The target is a DUF5348 domain-containing protein from Alicyclobacillus, and the sequence shown may be just one domain of it.

Target sequence: MQRAVLRYLKEYDRWVAEVGEEMFSLHCGEGFELHMGRRKVPCRIEMGRTWYVIMEDIPLVLMQNRTYRISIDL

The binder is a nanobody, numbered sequentially along its chain, and it starts as: QVQLVESGGGSVQAGGSLRLSCAASGSTSSISTIGWFRQAPGKEREGVAALLKAIDKTYYADSVKGRFTVSLDNAKNTVYLQMNSLKPEDTALYYCAATTDLDVSLLSPEEYAYWGQGTQVTVSA

In silico complex, binder last:
């Protein structure tokens, strides 16, 4: 698991994970841990009509205009 | 389908400045990242700086941070590398490169598909 910054690139309709000088696009079905303060919450990214995540069995849409701290296997 | 042409190289004394240009043509709207690379004689090509075009975010090798700046002129499809406080160890053939991939190690030359011909920068002591 690597710490990354999760960011939406509107021009490409893609969520990407940034680790230093490396950038990785996320694909449908990929899992990560979302950092919420001291908690790390398991998530899986999915594509329906738009991108969403399954966070502990709850489907949620992340805000596209902010970044998130995550842990992910790349 | 992307062509890149560098210009602006030359000779300068240590402490001087140069500005390199990378003019892009062809399918430029597909470019995700433009990078600057350099190769000194007998050495491997190395990453200098990169620009993530969509959000105008820049990345720099530690050896050039604070001295080099990348900028983009969208109207001219041209990326610039402003090189200040030049040192003799900055002497190299400088290349711009582009990729359309969002999975990229930004300062790794093997990750880029399109390359310019290079422009020589020589910094004398």
């Amino acid at each position: 698991m690597q710490r990354a910054v999760l960011r939406y690139l509107k021009e490409y309709d893609r969520w990407v994970a940034e680790v230093g000088e490396e950038m990785f696009s996320l694909h449908c079905g990929e899992g990560f841990e979302l950092h919420m303060g001291r908690r790390k919450v398991p998530c899986r990214i999915e594509m329906g009509r738009t991108w969403y995540v399954i966070m502990e069995d709850i489907p949620l849409v992340l805000m596209q205009n902010r970044t998130y701290r995550i842990s992910i296997d790349l | 389908q992307v062509q890149l042409v560098e210009s602006g190289g030359g000779s300068v004394q240590a402490g001087g400045s140069l500005r390199l240009s990378c003019a892009a043509s062809g399918s430029t709207s597909s470019i995700s990242t433009i990078g600057w690379f350099r190769q000194a004689p007998g050495k491997e090509r190395e990453g200098v700086a990169a620009l993530l075009k969509a959000i105008d975010k820049t990345y720099y090798a530690d050896s050039v941070k604070g001295r080099f700046t990348v900028s983009l002129d969208n109207a001219k499809n041209t990326v610039y590398l402003q090189m200040n406080s030049l040192k003799p160890e900055d002497t190299a053939l400088y290349y711009c490169a582009a990729t359309t991939d969002l999975d990229v190690s930004l300062l790794s030359p093997e990750e880029y598909a399109y390359w310019g011909q290079g422009t020589q920068v020589t910094v004398s002591a």

The target's site comprises strand residues Arg7, Leu9, Arg14, Glu18 and Glu22 through Ser25, with Glu11, Tyr12, Gly20 and Glu21 in loops. All structures and binding effects here are computed predictions, not laboratory measurements. Each step edits the best design so far, called the reference, and is compared with it.

The starting design has no reliable pose, so its residues have no known partners. Is predicted binding preserved, improved or reduced following Leu102Met, in the binder's CDR3 loop? Reduced. The more flexible methionine leaves the pose uncertain, and no contacts explain the loss.

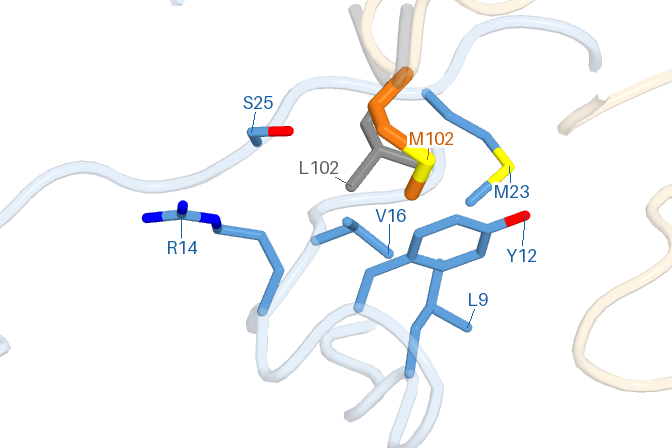
Leu102Met near target Tyr12, Arg14 and Met23, with the old side chain gray, the new one orange and target residues blue. In every panel, a dashed line is a polar contact in that particular model; some don't hold up in repeat predictions, and the text doesn't count them.

Does Lys57Leu/Tyr59His/Leu102Phe, which adds two CDR2 edits to one in CDR3, bring stronger predicted binding than the reference? No, it weakens. The pose remains unresolved, and no single edit can be blamed.

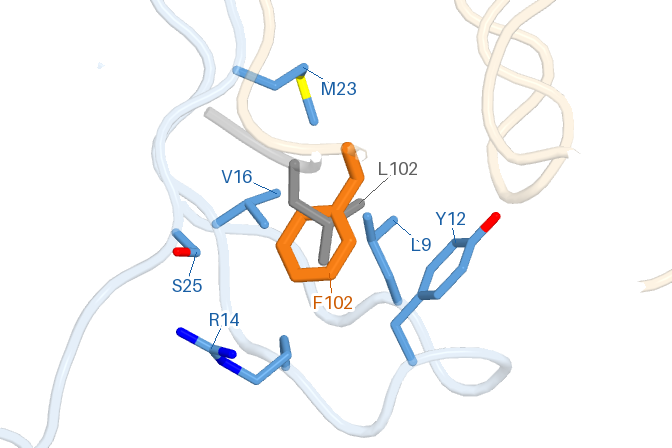
Leu102Phe near target Tyr12, Arg14 and Met23.

Would Leu102Phe alone make a better or a worse binder? A worse one, by prediction. An aromatic ring here fails to settle the pose even without the CDR2 edits.

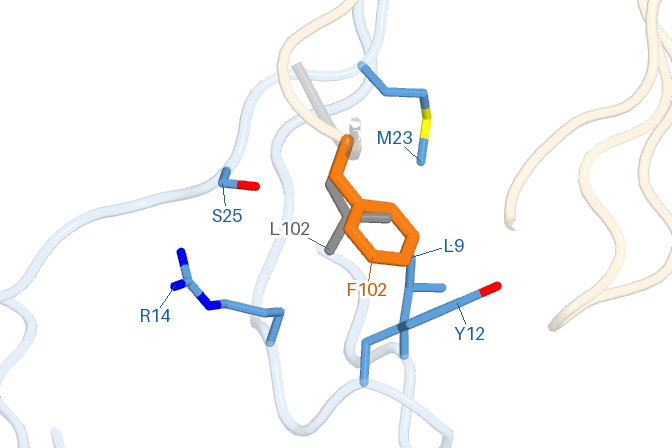
Leu102Phe near target Leu9, Tyr12 and Met23.

Does Lys57Ile, trading a positive charge in CDR2 for a branched hydrocarbon, hurt or help? It hurts predicted binding. The charge may be useful, but without a dependable pose that is a guess.

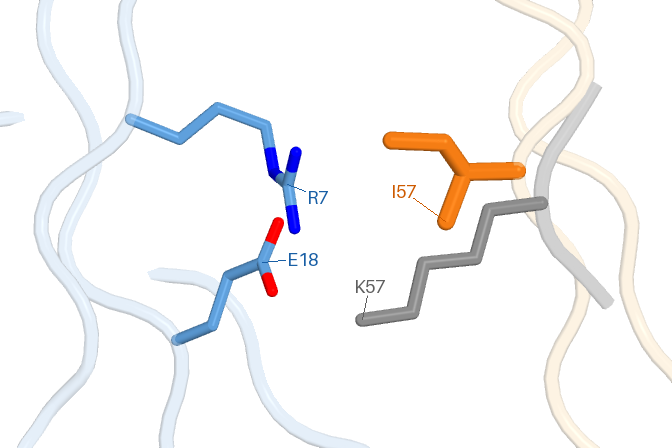
Lys57Ile near target Arg7 and Glu18.

Leu52Arg, which brings a positive charge into CDR2: keep or toss? Toss; modelled binding worsens. Again, there is no trustworthy interface from which to read a cause.

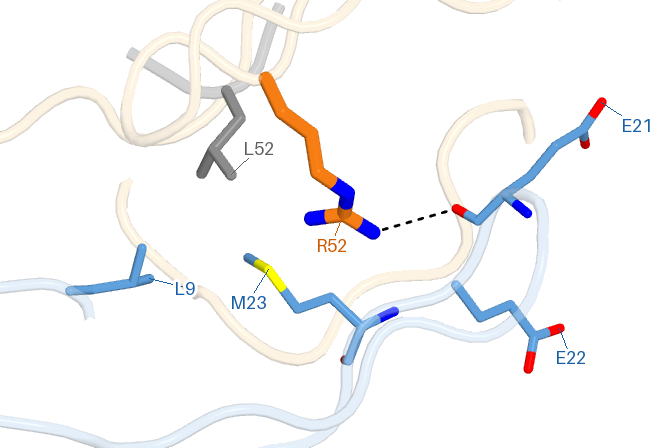
Leu52Arg near target Leu9, Glu21 and Met23.

How does Ser32His/Leu52Arg/Leu102Ile, with one edit in each CDR, look for binding? Poor; predicted binding deteriorates and the pose stays uncertain. The starting design remains the reference.

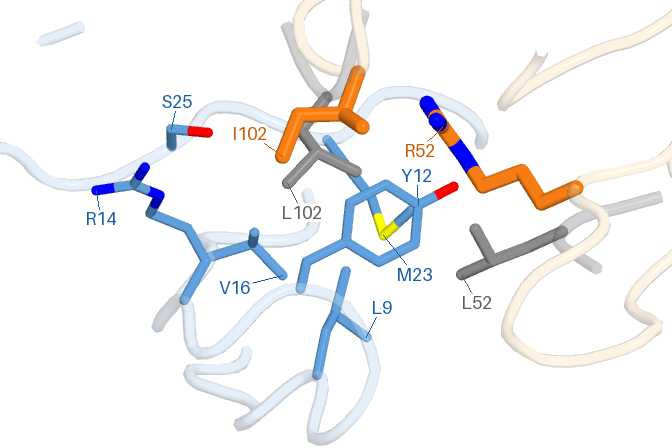
Leu102Ile and Leu52Arg with target Leu9, Tyr12 and Met23.

Asp103, in the binder's CDR3, likewise has no known partner. Is predicted binding preserved, improved or reduced following Asp103Thr? Improved, and a credible pose emerges. Thr103 rests against target Phe24 and hydrogen-bonds to the backbone of target Ser25. Threonine probably suits this spot because it offers both a methyl for the ring and a hydroxyl for the backbone. Shedding a negative charge near a glutamate-rich site may also help. The edit is carried forward.

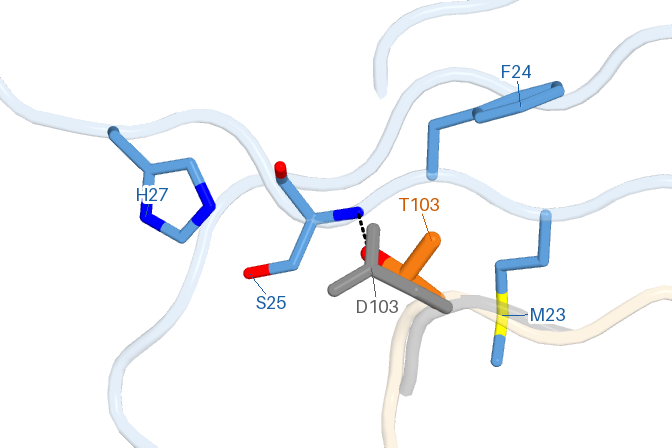
Asp103Thr with target Met23, Phe24 and Ser25.

The binder's Leu106, also in CDR3, touches target Glu21 and shares a backbone hydrogen bond with it. Does Leu106Phe bring stronger binding than the reference? Yes, stronger binding is predicted. Phe106 keeps both interactions and also reaches target Glu22 and Met23. Its broad ring likely covers more of the strand, including the nonpolar parts of the glutamates. The edit joins the reference.

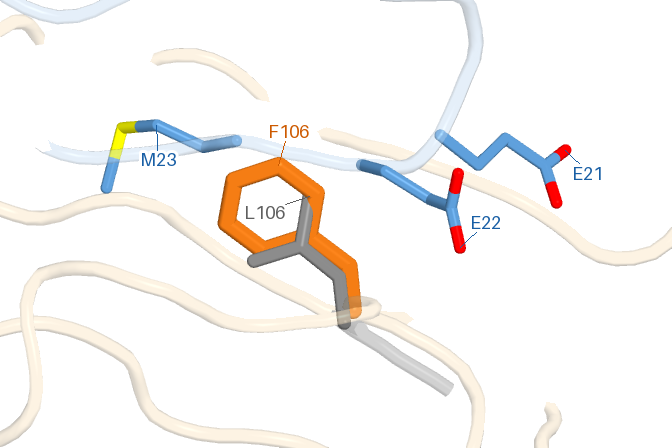
Leu106Phe with target Glu21, Glu22 and Met23.

In CDR2, the binder's Tyr59 lies against target Glu21. Would Tyr59Leu make a better or a worse binder? A worse one in the model, so tyrosine stays. Leu59 still meets target Glu21, but binder Leu52 loses contact with target Met23, and binder Lys57 no longer sits close to the like-charged target Arg7. The aromatic ring may help hold CDR2 in position.

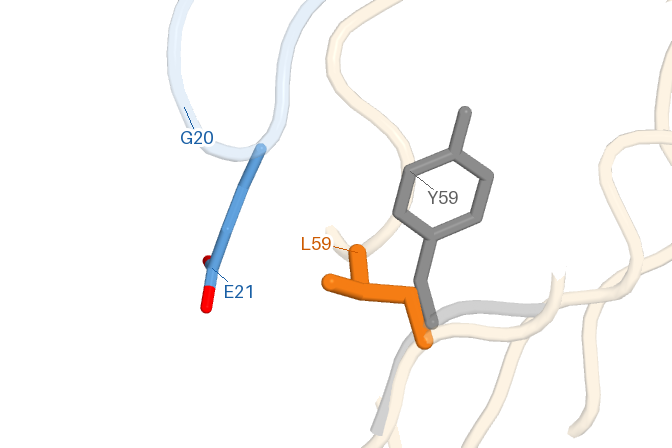
Tyr59Leu with target Gly20 and Glu21.

Next door, the binder's Thr58 has no lasting contact with the target. Does Thr58Ala hurt or help? It helps predicted binding and is kept. Ala58 makes no steady contact either, so contacts do not explain the gain; an indirect effect on the loop's shape is possible.

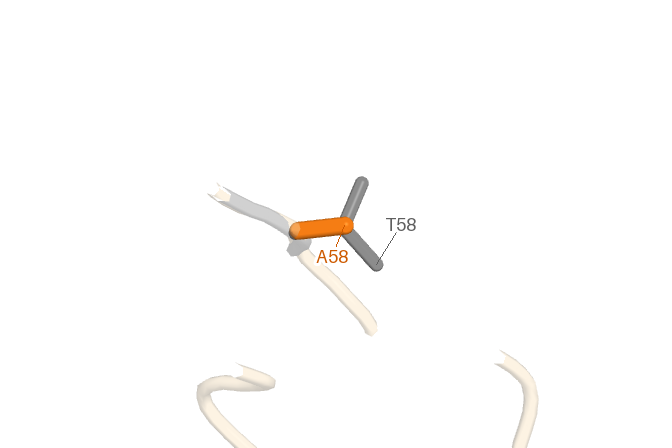
Thr58Ala, with no target residue close enough to be drawn.

In CDR2, the binder's Ala54 touches target Tyr12 and its Ile55 touches target Arg7, while its Glu111 in CDR3 has no regular partner. Ala54Val/Ile55Leu/Glu111Ser: keep or toss? Keep; computed binding improves. Val54 now meets target Leu9 and Glu11 as well as Tyr12, Leu55 spans target Arg7 and Leu9, and Ser111 has no steady contact.

CDR3 adjusts too. Binder Leu102 gains contact with target Met23 but loses a backbone hydrogen bond to target Ser25, and binder Val104 stops packing against Met23. Fuller hydrophobic coverage of target Leu9 is a plausible reason for the gain, though the credit belongs to the three edits together.

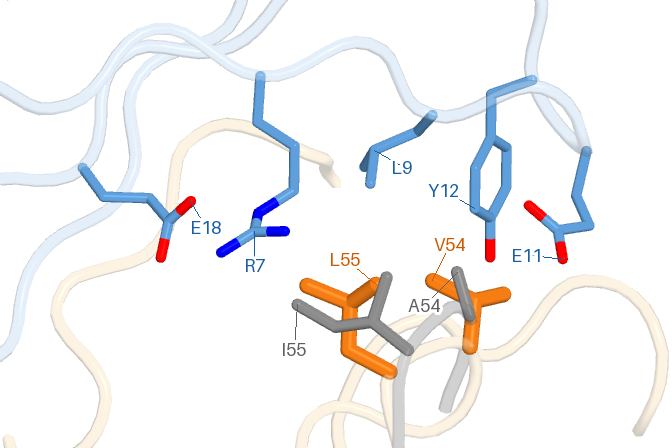
Ala54Val and Ile55Leu with target Arg7, Leu9, Glu11 and Tyr12.

The binder's Phe106 covers target Glu21, Glu22 and Met23. How does Phe106Gln look for binding? Poor; predicted binding declines, and phenylalanine stays. Gln106 retains the backbone bond and the contact with target Glu21 but loses the other two residues. Leucine has the same limited reach, which suggests that the ring's breadth is what counts.

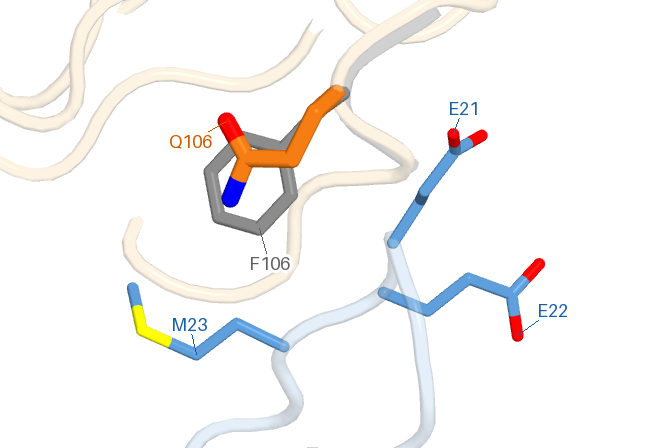
Phe106Gln with target Glu21, Glu22 and Met23.

The binder's Ser32 in CDR1 only grazes target Tyr12. In CDR3, its Val104 pairs backbone to backbone with target Met23, and its Ser105 touches target Glu22. Is predicted binding preserved, improved or reduced following Ser32Val/Val104Ile/Ser105Asp? Reduced, so all three are dropped. Val32 sits more fully against target Tyr12 and Ile104 keeps the backbone bond, but Asp105 puts a negative charge beside target Glu22, and binder Leu102 loses target Met23. Charge repulsion is a likely culprit, although this step does not isolate it.

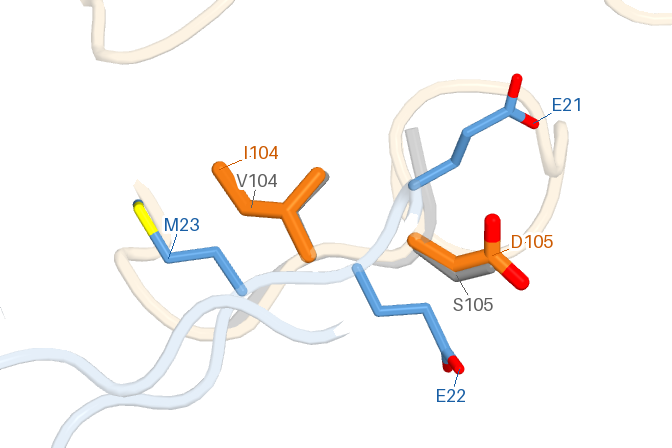
Val104Ile and Ser105Asp with target Glu21, Glu22 and Met23.

The binder's Thr103 contacts target Phe24 and hydrogen-bonds to the target's Ser25 backbone. Does Thr103Val bring stronger predicted binding than the reference? No, it weakens, and threonine stays. Valine has nearly the same shape and still meets target Phe24, but it lacks the hydroxyl and loses the hydrogen bond. That comparison points to the polar bond as important.

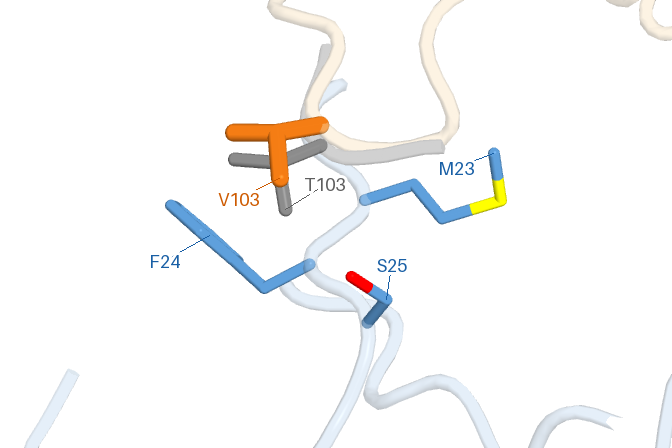
Thr103Val with target Phe24 and Ser25.

Would Thr103Ala, at that same position, make a better or a worse binder? A worse one is predicted, leaving the reference unchanged. Ala103 merely brushes target Met23 and Phe24 and has no hydrogen bond to target Ser25. It apparently gives up both the bulk and the hydroxyl that threonine supplies.

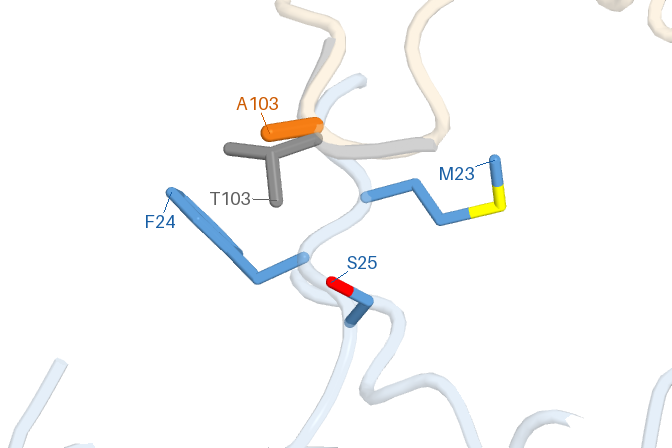
Thr103Ala with target Met23, Phe24 and Ser25.

The binder's Leu55 lies across target Arg7 and Leu9. Does Leu55Trp hurt or help? It hurts predicted binding severely and is discarded. Trp55 touches the same two residues, so the contacts alone do not account for the drop. The large, rigid indole may fit poorly where isoleucine and leucine are accommodated.

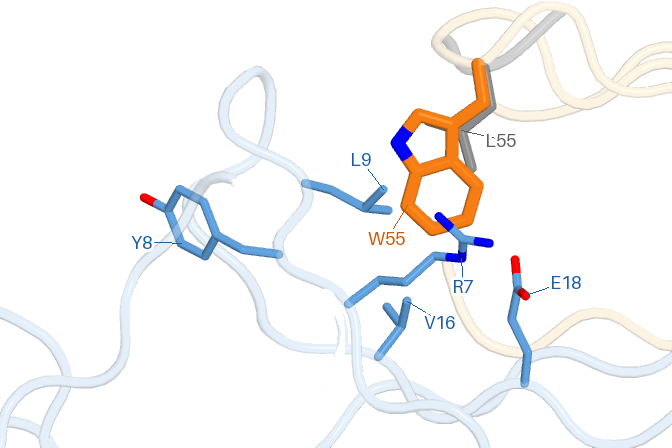
Leu55Trp with target Arg7, Leu9 and Glu18.

The best design overall carries Ala54Val/Ile55Leu/Thr58Ala/Asp103Thr/Leu106Phe/Glu111Ser. It is predicted to bind far better than the start, with a confidently modelled interface.

Final sequence: QVQLVESGGGSVQAGGSLRLSCAASGSTSSISTIGWFRQAPGKEREGVAALLKVLDKAYYADSVKGRFTVSLDNAKNTVYLQMNSLKPEDTALYYCAATTDLTVSFLSPESYAYWGQGTQVTVSA

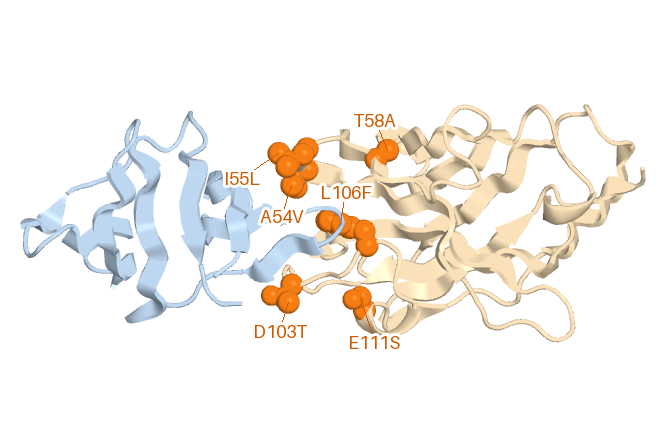
The whole final complex, with the target pale blue, the binder pale orange and the side chains that differ from the start as orange spheres.

Against this target, the predictions favor a CDR3 that runs along target Glu21 through Ser25, held by backbone hydrogen bonds from binder positions 104 and 106. On the binder, position 103 does best with threonine, which both packs and hydrogen-bonds, and position 106 with a broad aromatic ring. Binder Leu102 adds contact with target Tyr12, Arg14 and Met23, while binder Ser105 and Leu107 meet target Glu22 and Glu21, respectively.

In CDR2, the favored design has modest aliphatic side chains at 54 and 55 over target Leu9, leucine at 52 against target Met23, and tyrosine at 59 against target Glu21. Binder Lys57 forms a salt bridge with target Glu18, despite lying near target Arg7. Alanine is preferred at binder position 58 for reasons that remain unclear.

The predictions argue most strongly against tryptophan at binder position 55. They also disfavor losing the hydroxyl at 103 or the rings at 59 and 106 and, more tentatively, placing an acidic side chain at 105 beside target Glu22.